Interviewer: An arginine on one of the target's helices meets both acidic and aromatic side chains of our starting nanobody. The target is a DUF86 domain-containing protein from Gammaproteobacteria.

Its sequence is: MTDRVLQAKAEALQRCLARIRATCPATAEALSRDIDAQDIVSVNLIRAVQLAVDMASHATVAEGVPPPTTMAESFDRLADAGRIEPDLARRLRSAVGFRNLAVHAYDRMDWAVVHALATTRLGDLEALARALLVPPTPRAPSRR

The starting nanobody, numbered sequentially along its chain, is: EVQLVESGGGLVQAGGSLRLSCVASGIPLLSDFLAWYRQPPGNERDWVATIVGGRIDYADSVKGRFTVSRDNAKNTLYLQMNSLEPEDTATYYCWDFDENIWGQGTLVTVSS

Predicted complex (target, then binder):
């Protein structure tokens, strides 16, 4: 069954990722010197992580799994339900940890970390979206 | 208990070399997102290098002199430091981003 809420969130997520890819400089040092790129990359990365959390939370309700108590817990619940691999859930939790730090301590942002996430971890967000747009397959809870 | 332990620091003369190691315990393998940072005496912690998967990035101040590598069989991250300068004097830390753990640090002192 097609889930239009998830489809809309996945499209918004792809737009955020496209903006990051179009703007992020080739090196962390270049990003640390480019205020405009910093703003575009950080805002869209924060938004992309939030969309992933929203998608995961929506999917846990649809799967009938217990509702999460934190933003990051949704990924663990999906891994337990066999919807995503445990390693992907762990990397998505790390992305939430970064998003929380960026929101609360943006004046001390580590642009080397932002650059690494923007250039190497966007695929994790895409993988989550792909996994959730496919109807669930029955599976035993994965081990951690 | 998950821990990172740095080693290989010490006193070295300018122009010399050291190799730092970061070994993980309590996890079967270091994550694919690792970094080296350093804290000069009395100063803030500075980024040195990042390795994510096969991609390695360096701070401009160490490019060409420092090399990061990893050995998955030994669950170890390395920092090879060549052409050391007194400005490289610092406590060096490794960081595993996905586990959000830091080592306790290893002191490198570069003398004239």
């Amino acid at each position: 069954m097609t889930d239009r809420v998830l489809q809309a969130k996945a499209e918004a997520l792809q737009r955020c990722l496209a903006r990051i890819r179009a703007t992020c400089p080739a090196t962390a040092e270049a990003l640390s010197r480019d205020i405009d790129a910093q703003d575009i990359v950080s805002v869209n990365l924060i938004r992309a992580v939030q969309l992933a959390v929203d998608m995961a939370s929506h999917a846990t309700v649809a799967e009938g799994v217990p509702p999460p108590t934190t933003m990051a817990e949704s990924f663990d619940r999906l891994a337990d339900a066999g919807r995503i691999e445990p390693d992907l859930a762990r990397r998505l939790r790390s992305a939430v940890g970064f998003r929380n730090l960026a929101v609360h301590a943006y004046d001390r942002m580590d642009w080397a970390v932002v650059h690494a996430l923007a250039t190497t971890r966007l695929g994790d967000l895409e993988a989550l979206a792909r996994a959730l747009l496919v109807p669930p397959t029955p599976r035993a809870p994965s081990r951690r | 208990e998950v821990q990172l332990v740095e080693s290989g620091g010490g006193l070295v003369q300018a122009g010399g070399s050291l190799r730092l190691s970061c070994v993980a315990s309590g996890i079967p393998l270091l994550s694919d997102f690792l970094a080296w940072y350093r804290q000069p005496p009395g100063n803030e912690r500075d980024w040195v290098a990042t390795i994510v998967g096969g991609r390695i990035d360096y701070a401009d101040s160490v490019k060409g002199r420092f090399t990061v590598s990893r050995d998955n069989a030994k669950n170890t991250l390395y920092l090879q430091m060549n052409s050391l300068e007194p400005e490289d004097t610092a406590t060096y830390y490794c960081w595993d981003f996905d586990e959000n753990i830091w080592g306790q640090g290893t002191l490198v002192t570069v003398s004239s």

What surrounds that arginine?

Designer: It is target R121, within reach of binder D32, F33 and D98. Nearby, the target's V113, A116 and L117 form a nonpolar helical patch against the binder's aromatic rings. These structures, and every change in binding we discuss, come from computation rather than measurement.

Interviewer: How does the binder replacement P28L alter the way the nanobody recognises the target?

Designer: Predicted recognition improves, and this candidate becomes the current lead. Neither proline nor leucine at this CDR1 position keeps in touch with the target, so contacts don't explain the gain. Removing proline may let the loop settle differently.

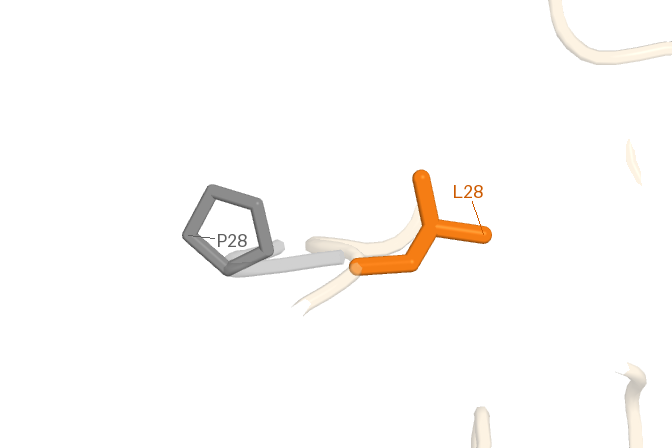
P28L with the old binder laid onto the new pose, the old side chain gray and the new one orange; target residues, blue in these close-ups, are too distant to appear. Throughout, dashed lines are the polar contacts of just the one model drawn; the description keeps to bonds found in a majority of the models.

Interviewer: Is it true that adding L29S and R55P would leave binding unaffected?

Designer: No, binding is predicted to rise, and both join L28 in the current lead. CDR1 position 29 makes no lasting contact either way. In CDR2, R55 rests against target T119 and T120, which proline gives up, while binder D57 gains a hydrogen bond to the backbone of target A28. That bond may help, but neither replacement can be credited alone.

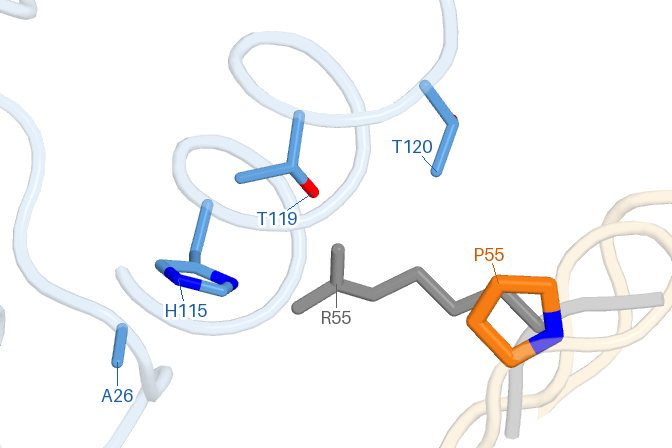
R55P beside target A26, H115, T119 and T120.

Interviewer: True or false: the candidate with D57L and W95Y binds less tightly than the current lead.

Designer: True, far less tightly by prediction, and its placement is uncertain. Leucine's side chain cannot hydrogen-bond to target A28 as D57 does, and tyrosine offers a smaller ring where CDR3's W95 lies against target V113. Either could be responsible, and neither is kept.

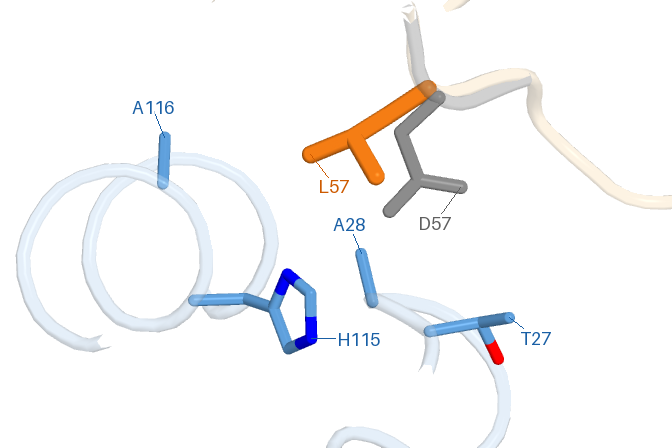
D57L laid onto the earlier pose, near target T27, A28, H115 and A116.

Interviewer: State whether D57N on its own is favourable or unfavourable for binding.

Designer: Strongly unfavourable in the prediction, with no dependable binding arrangement. Asparagine is about the size of aspartate and can still hydrogen-bond, but it is neutral. I infer that the link to the target's A28 backbone benefits from a charged carboxylate, which is the stronger acceptor.

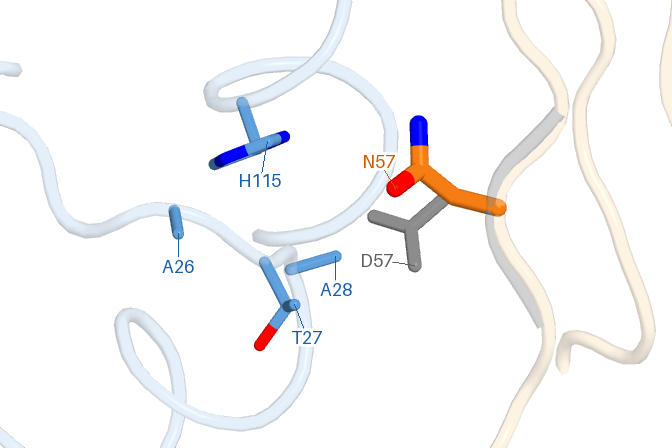
D57N laid onto the earlier pose, near target A26, T27, A28 and H115.

Interviewer: Does the V52D candidate bind more tightly than the current lead?

Designer: No, it is expected to bind much less tightly, and where it would sit is unclear. V52, in CDR2, nestles against target T120. Aspartate replaces that small nonpolar surface with a charge, which would probably be costly to shield from water.

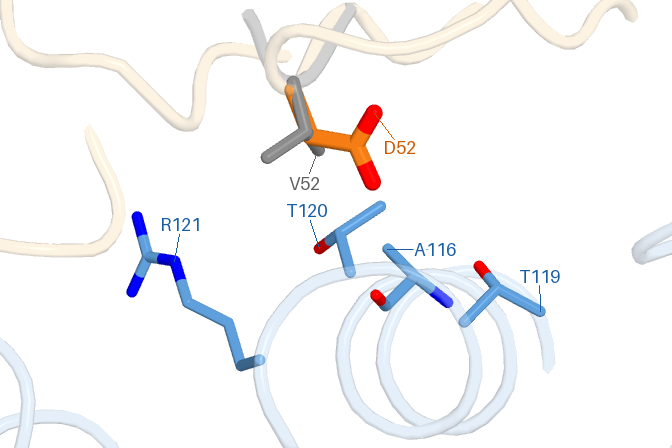
V52D laid onto the earlier pose, near target A116, T119, T120 and R121.

Interviewer: How does F97E alter recognition of the target?

Designer: Predicted recognition worsens sharply, and no reliable complex emerges. The F97 ring in CDR3 lies across target S94, V113 and L117. That surface is mostly hydrophobic, so glutamate would likely cover it poorly while losing the water that stabilises its charge.

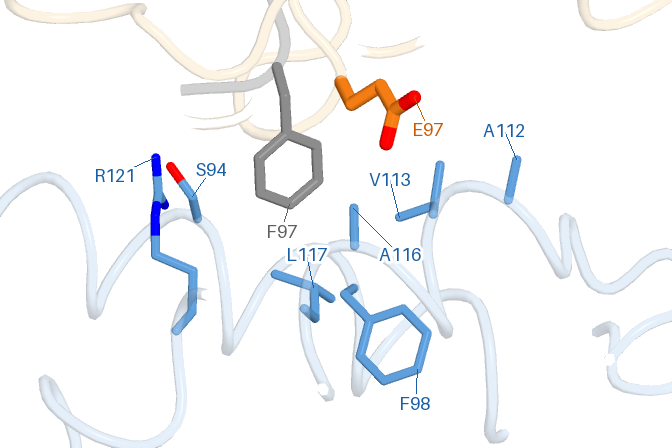
F97E laid onto the earlier pose, near target S94, F98, V113, L117 and R121.

Interviewer: Is it true that F33L together with I56T would leave binding unaffected?

Designer: No, computed binding drops a long way. In CDR1, F33 touches target A116, L117 and R121; leucine keeps A116 and R121 but loses L117. CDR2 position 56 has no persistent contact as either isoleucine or threonine. The lost packing is a plausible cause, though this pair cannot establish it.

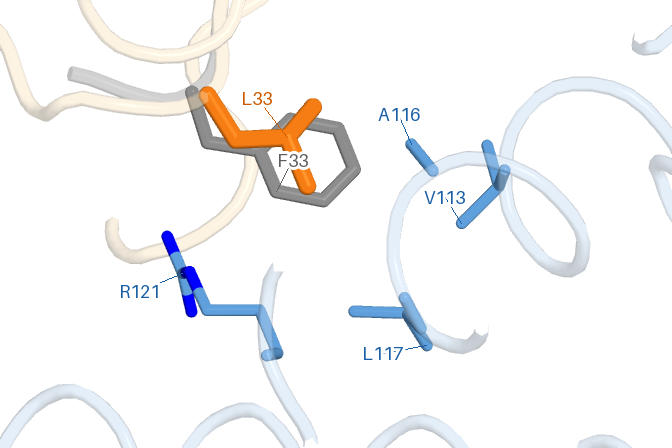
F33L beside target V113, A116, L117 and R121.

Interviewer: True or false: the candidate with V52L and E99D binds less tightly than the current lead.

Designer: True, it is predicted to bind far less tightly, with its position unresolved. Leucine remains nonpolar but is longer than the valine against target T120. In CDR3, E99 only grazes target R90, and aspartate has a shorter reach. Crowding or a lost electrostatic contact could matter, and I cannot separate them.

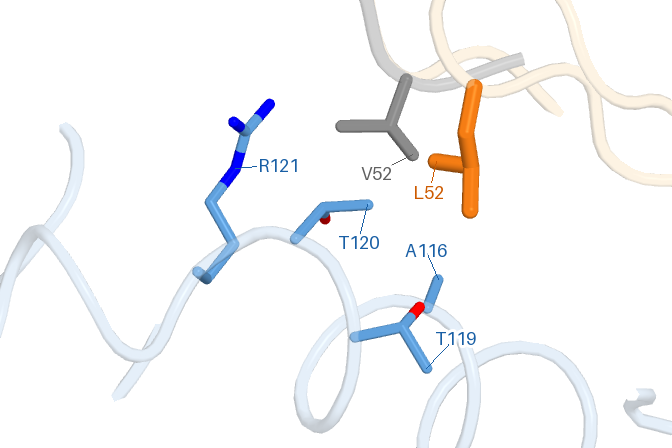
V52L beside target A116, T119, T120 and R121.

Interviewer: State whether F33R combined with V52I is favourable or unfavourable.

Designer: The prediction is heavily unfavourable and gives no trustworthy geometry. Arginine at binder position 33 removes the ring from target A116 and L117 and could bring a positive charge up against target R121. Isoleucine adds a carbon beside target T120. Repulsion is a reasonable suspect, but the extra bulk may contribute.

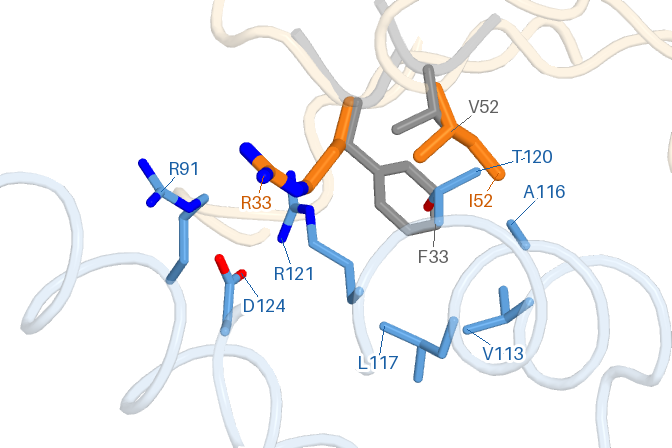
F33R and V52I laid onto the earlier pose, near target A116, L117, T120 and R121.

Interviewer: Does the D98N candidate bind more tightly than the current lead?

Designer: No, modelled binding is much weaker, and the nanobody finds no convincing position. Binder D98, in CDR3, forms salt bridges with target R90 and R121, along with side-chain and backbone hydrogen bonds to target S94. Asparagine could preserve hydrogen bonding but cannot form salt bridges, which suggests that the negative charge matters.

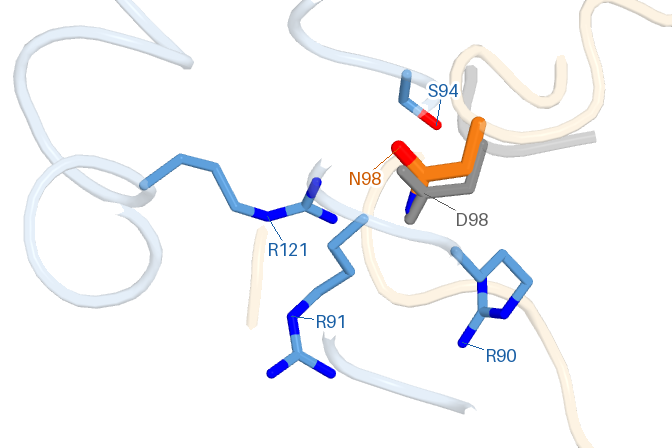
D98N laid onto the earlier pose, near target R90, R91, S94 and R121.

Interviewer: How does F97Q alter the way the binder recognises the target?

Designer: Recognition is predicted to become much worse, again without a well-defined complex. Glutamine is uncharged, yet like glutamate it fares badly in place of the ring on target S94, V113 and L117. Charge alone therefore seems an incomplete explanation; both replacements remove a broad hydrophobic face.

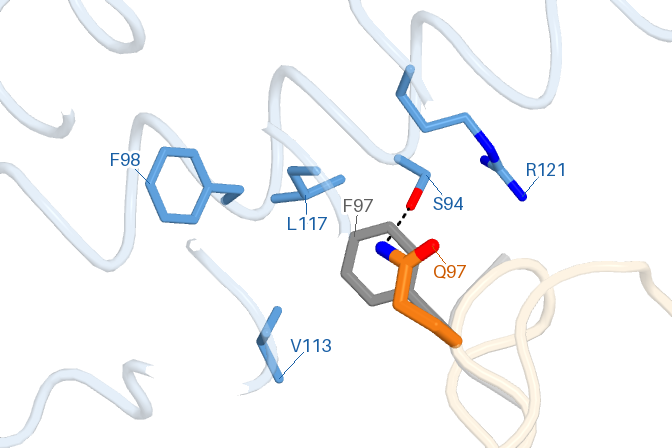
F97Q beside target S94, F98, V113, L117 and R121.

Interviewer: Is it true that D32G would leave binding unaffected?

Designer: No, expected binding falls steeply, and the docking becomes doubtful. D32, in CDR1, makes a salt bridge with target R121. Glycine removes the carboxylate and also makes the backbone more flexible next to binder F33, so either lost attraction or a looser loop might account for the result.

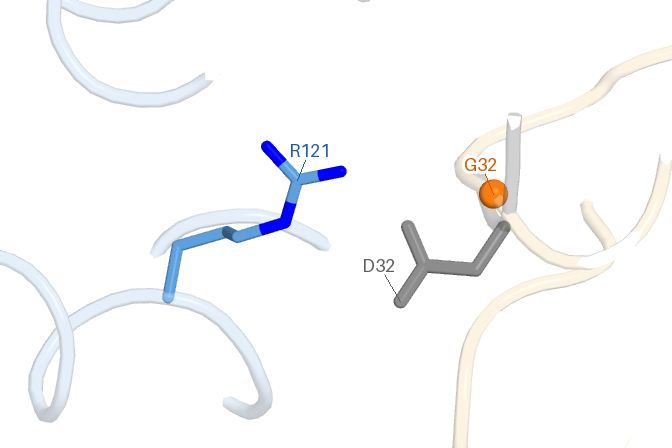
D32G beside target R121.

Interviewer: True or false: the candidate with F33L alone binds less tightly than the current lead.

Designer: True, and by a wide predicted margin, this time with no clear placement. So F33L can do the damage without I56T. Leucine is hydrophobic too, but apparently cannot substitute for a flat ring spanning target A116, L117 and R121. That agrees with the L117 contact lost in the paired candidate.

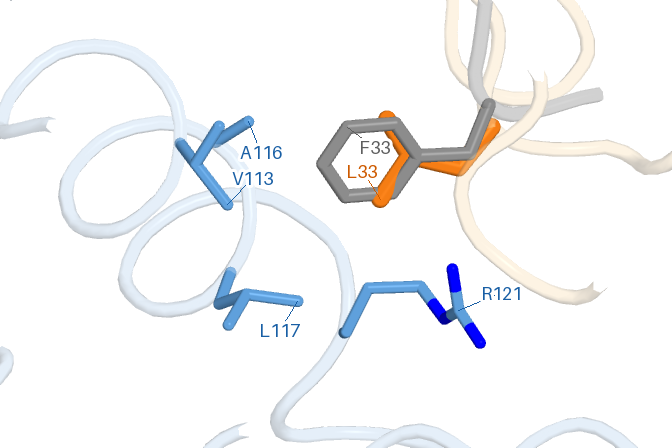
F33L on its own, beside target V113, A116, L117 and R121.

Interviewer: State whether V52Y is favourable or unfavourable for binding.

Designer: It is computed to be very unfavourable, and the bound arrangement is uncertain. Tyrosine may simply be too large for the space valine fills against target T120. Together with aspartate, and less conclusively the paired leucine and isoleucine candidates, it suggests a position that needs something both small and nonpolar.

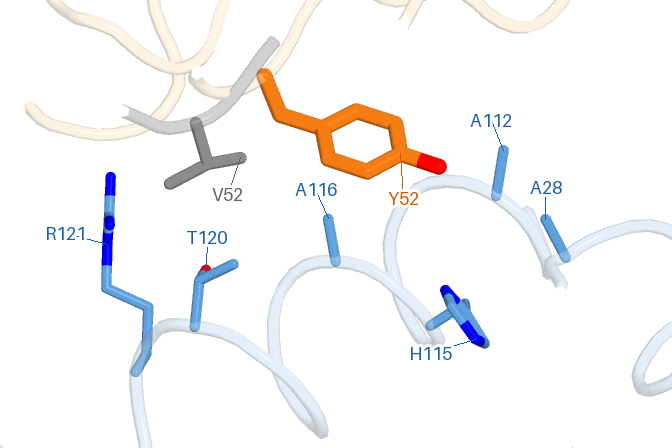
V52Y beside target A112, H115, A116, T120 and R121.

Interviewer: Does the D98L candidate bind more tightly than the current lead?

Designer: No, far less tightly according to the prediction, which offers no credible pose. Leucine's side chain can neither pair with target R90 and R121 nor hydrogen-bond to target S94. Like asparagine, it lacks the negative charge that this arginine-rich spot appears to want.

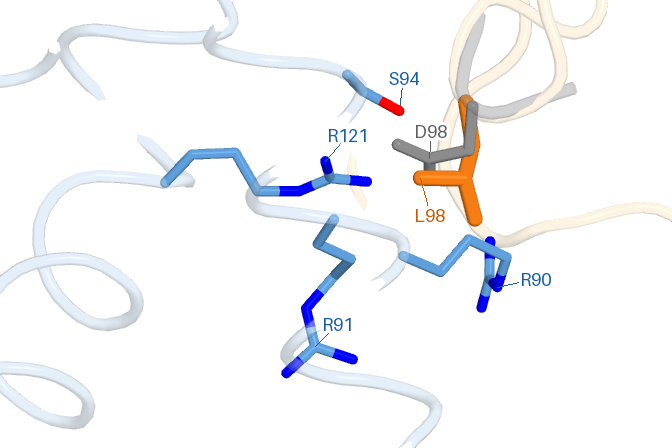
D98L laid onto the earlier pose, near target R90, R91, S94 and R121.

Interviewer: How does D57Y alter recognition?

Designer: Modelled recognition deteriorates greatly, leaving the orientation in doubt. Tyrosine's hydroxyl can hydrogen-bond, but it sits much farther out than the carboxylate that meets the backbone of target A28. Every replacement here removes that compact, charged acceptor, which is the likeliest common explanation.

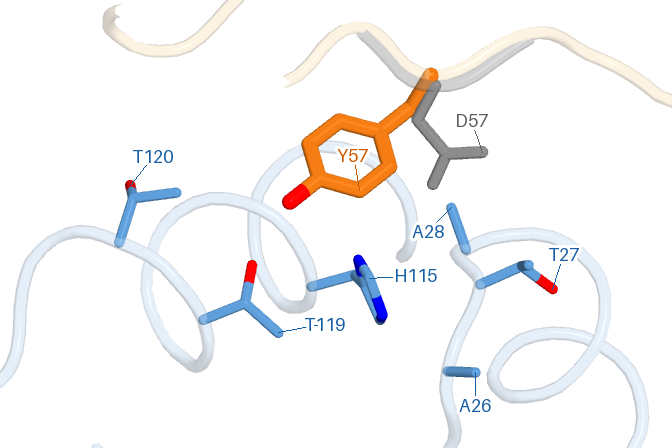
D57Y laid onto the earlier pose, near target T27, A28, H115 and T119.

Interviewer: Is it true that P55Y would leave binding unaffected?

Designer: No, binding is predicted to rise substantially, making this candidate the current lead. Proline has no sustained contact, whereas tyrosine lies along target H115, A116, T119 and T120 and hydrogen-bonds to H115. Binder D57 also comes to rest against target T27. The ring probably covers helix surface that proline leaves open, while its hydroxyl suits the polar histidine.

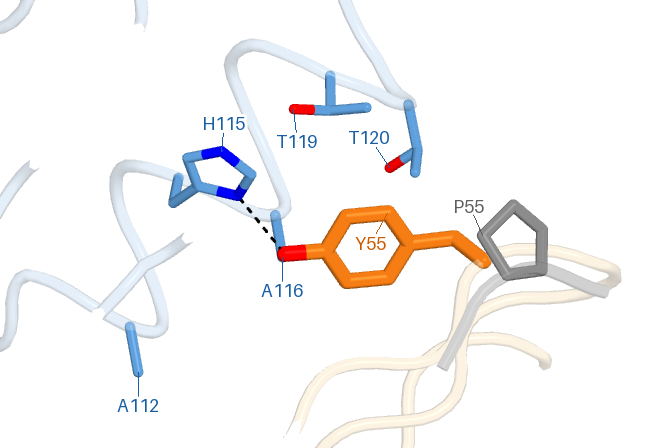
P55Y beside target A112, H115, A116, T119 and T120.

Interviewer: Which design comes out best overall?

Designer: That one, which differs from the start by P28L, L29S and R55Y. Its predicted binding is far better than the starting nanobody's, and its interface is modelled with confidence.

Its sequence is: EVQLVESGGGLVQAGGSLRLSCVASGILSLSDFLAWYRQPPGNERDWVATIVGGYIDYADSVKGRFTVSRDNAKNTLYLQMNSLEPEDTATYYCWDFDENIWGQGTLVTVSS

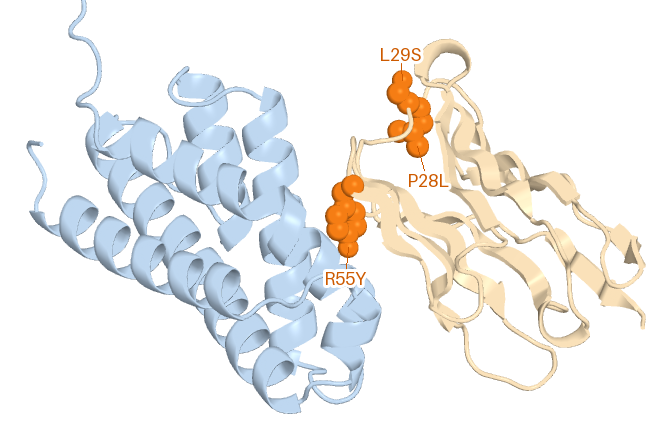
The whole final complex, with the target pale blue, the binder pale orange and the side chains that differ from the start as orange spheres.

Interviewer: What does this target want from a binder?

Designer: The predictions favour aromatic rings along its helical face: binder F33 on target A116, L117 and R121, F97 on S94, V113 and L117, and Y55 on the stretch around H115 and T119. Binder position 52 appears to need a small valine against target T120.

They also favour well-placed acids. Binder D57 meets the backbone of target A28, and D98 engages target S94 and R121, with binder E99 pairing with target R90 in the final model. D32 is worth keeping too, although its salt bridge is not evident in that model.

Binder W95 on target V113, Y37 on D110, W47 on A28 and A112, and D60 on the target's E29 and R33 complete the interface, though no candidate tests them singly. The predictions argue against neutralising the aspartates at 32, 57 or 98, trading either contact phenylalanine for a nonaromatic side chain, and adding charge or bulk at 52.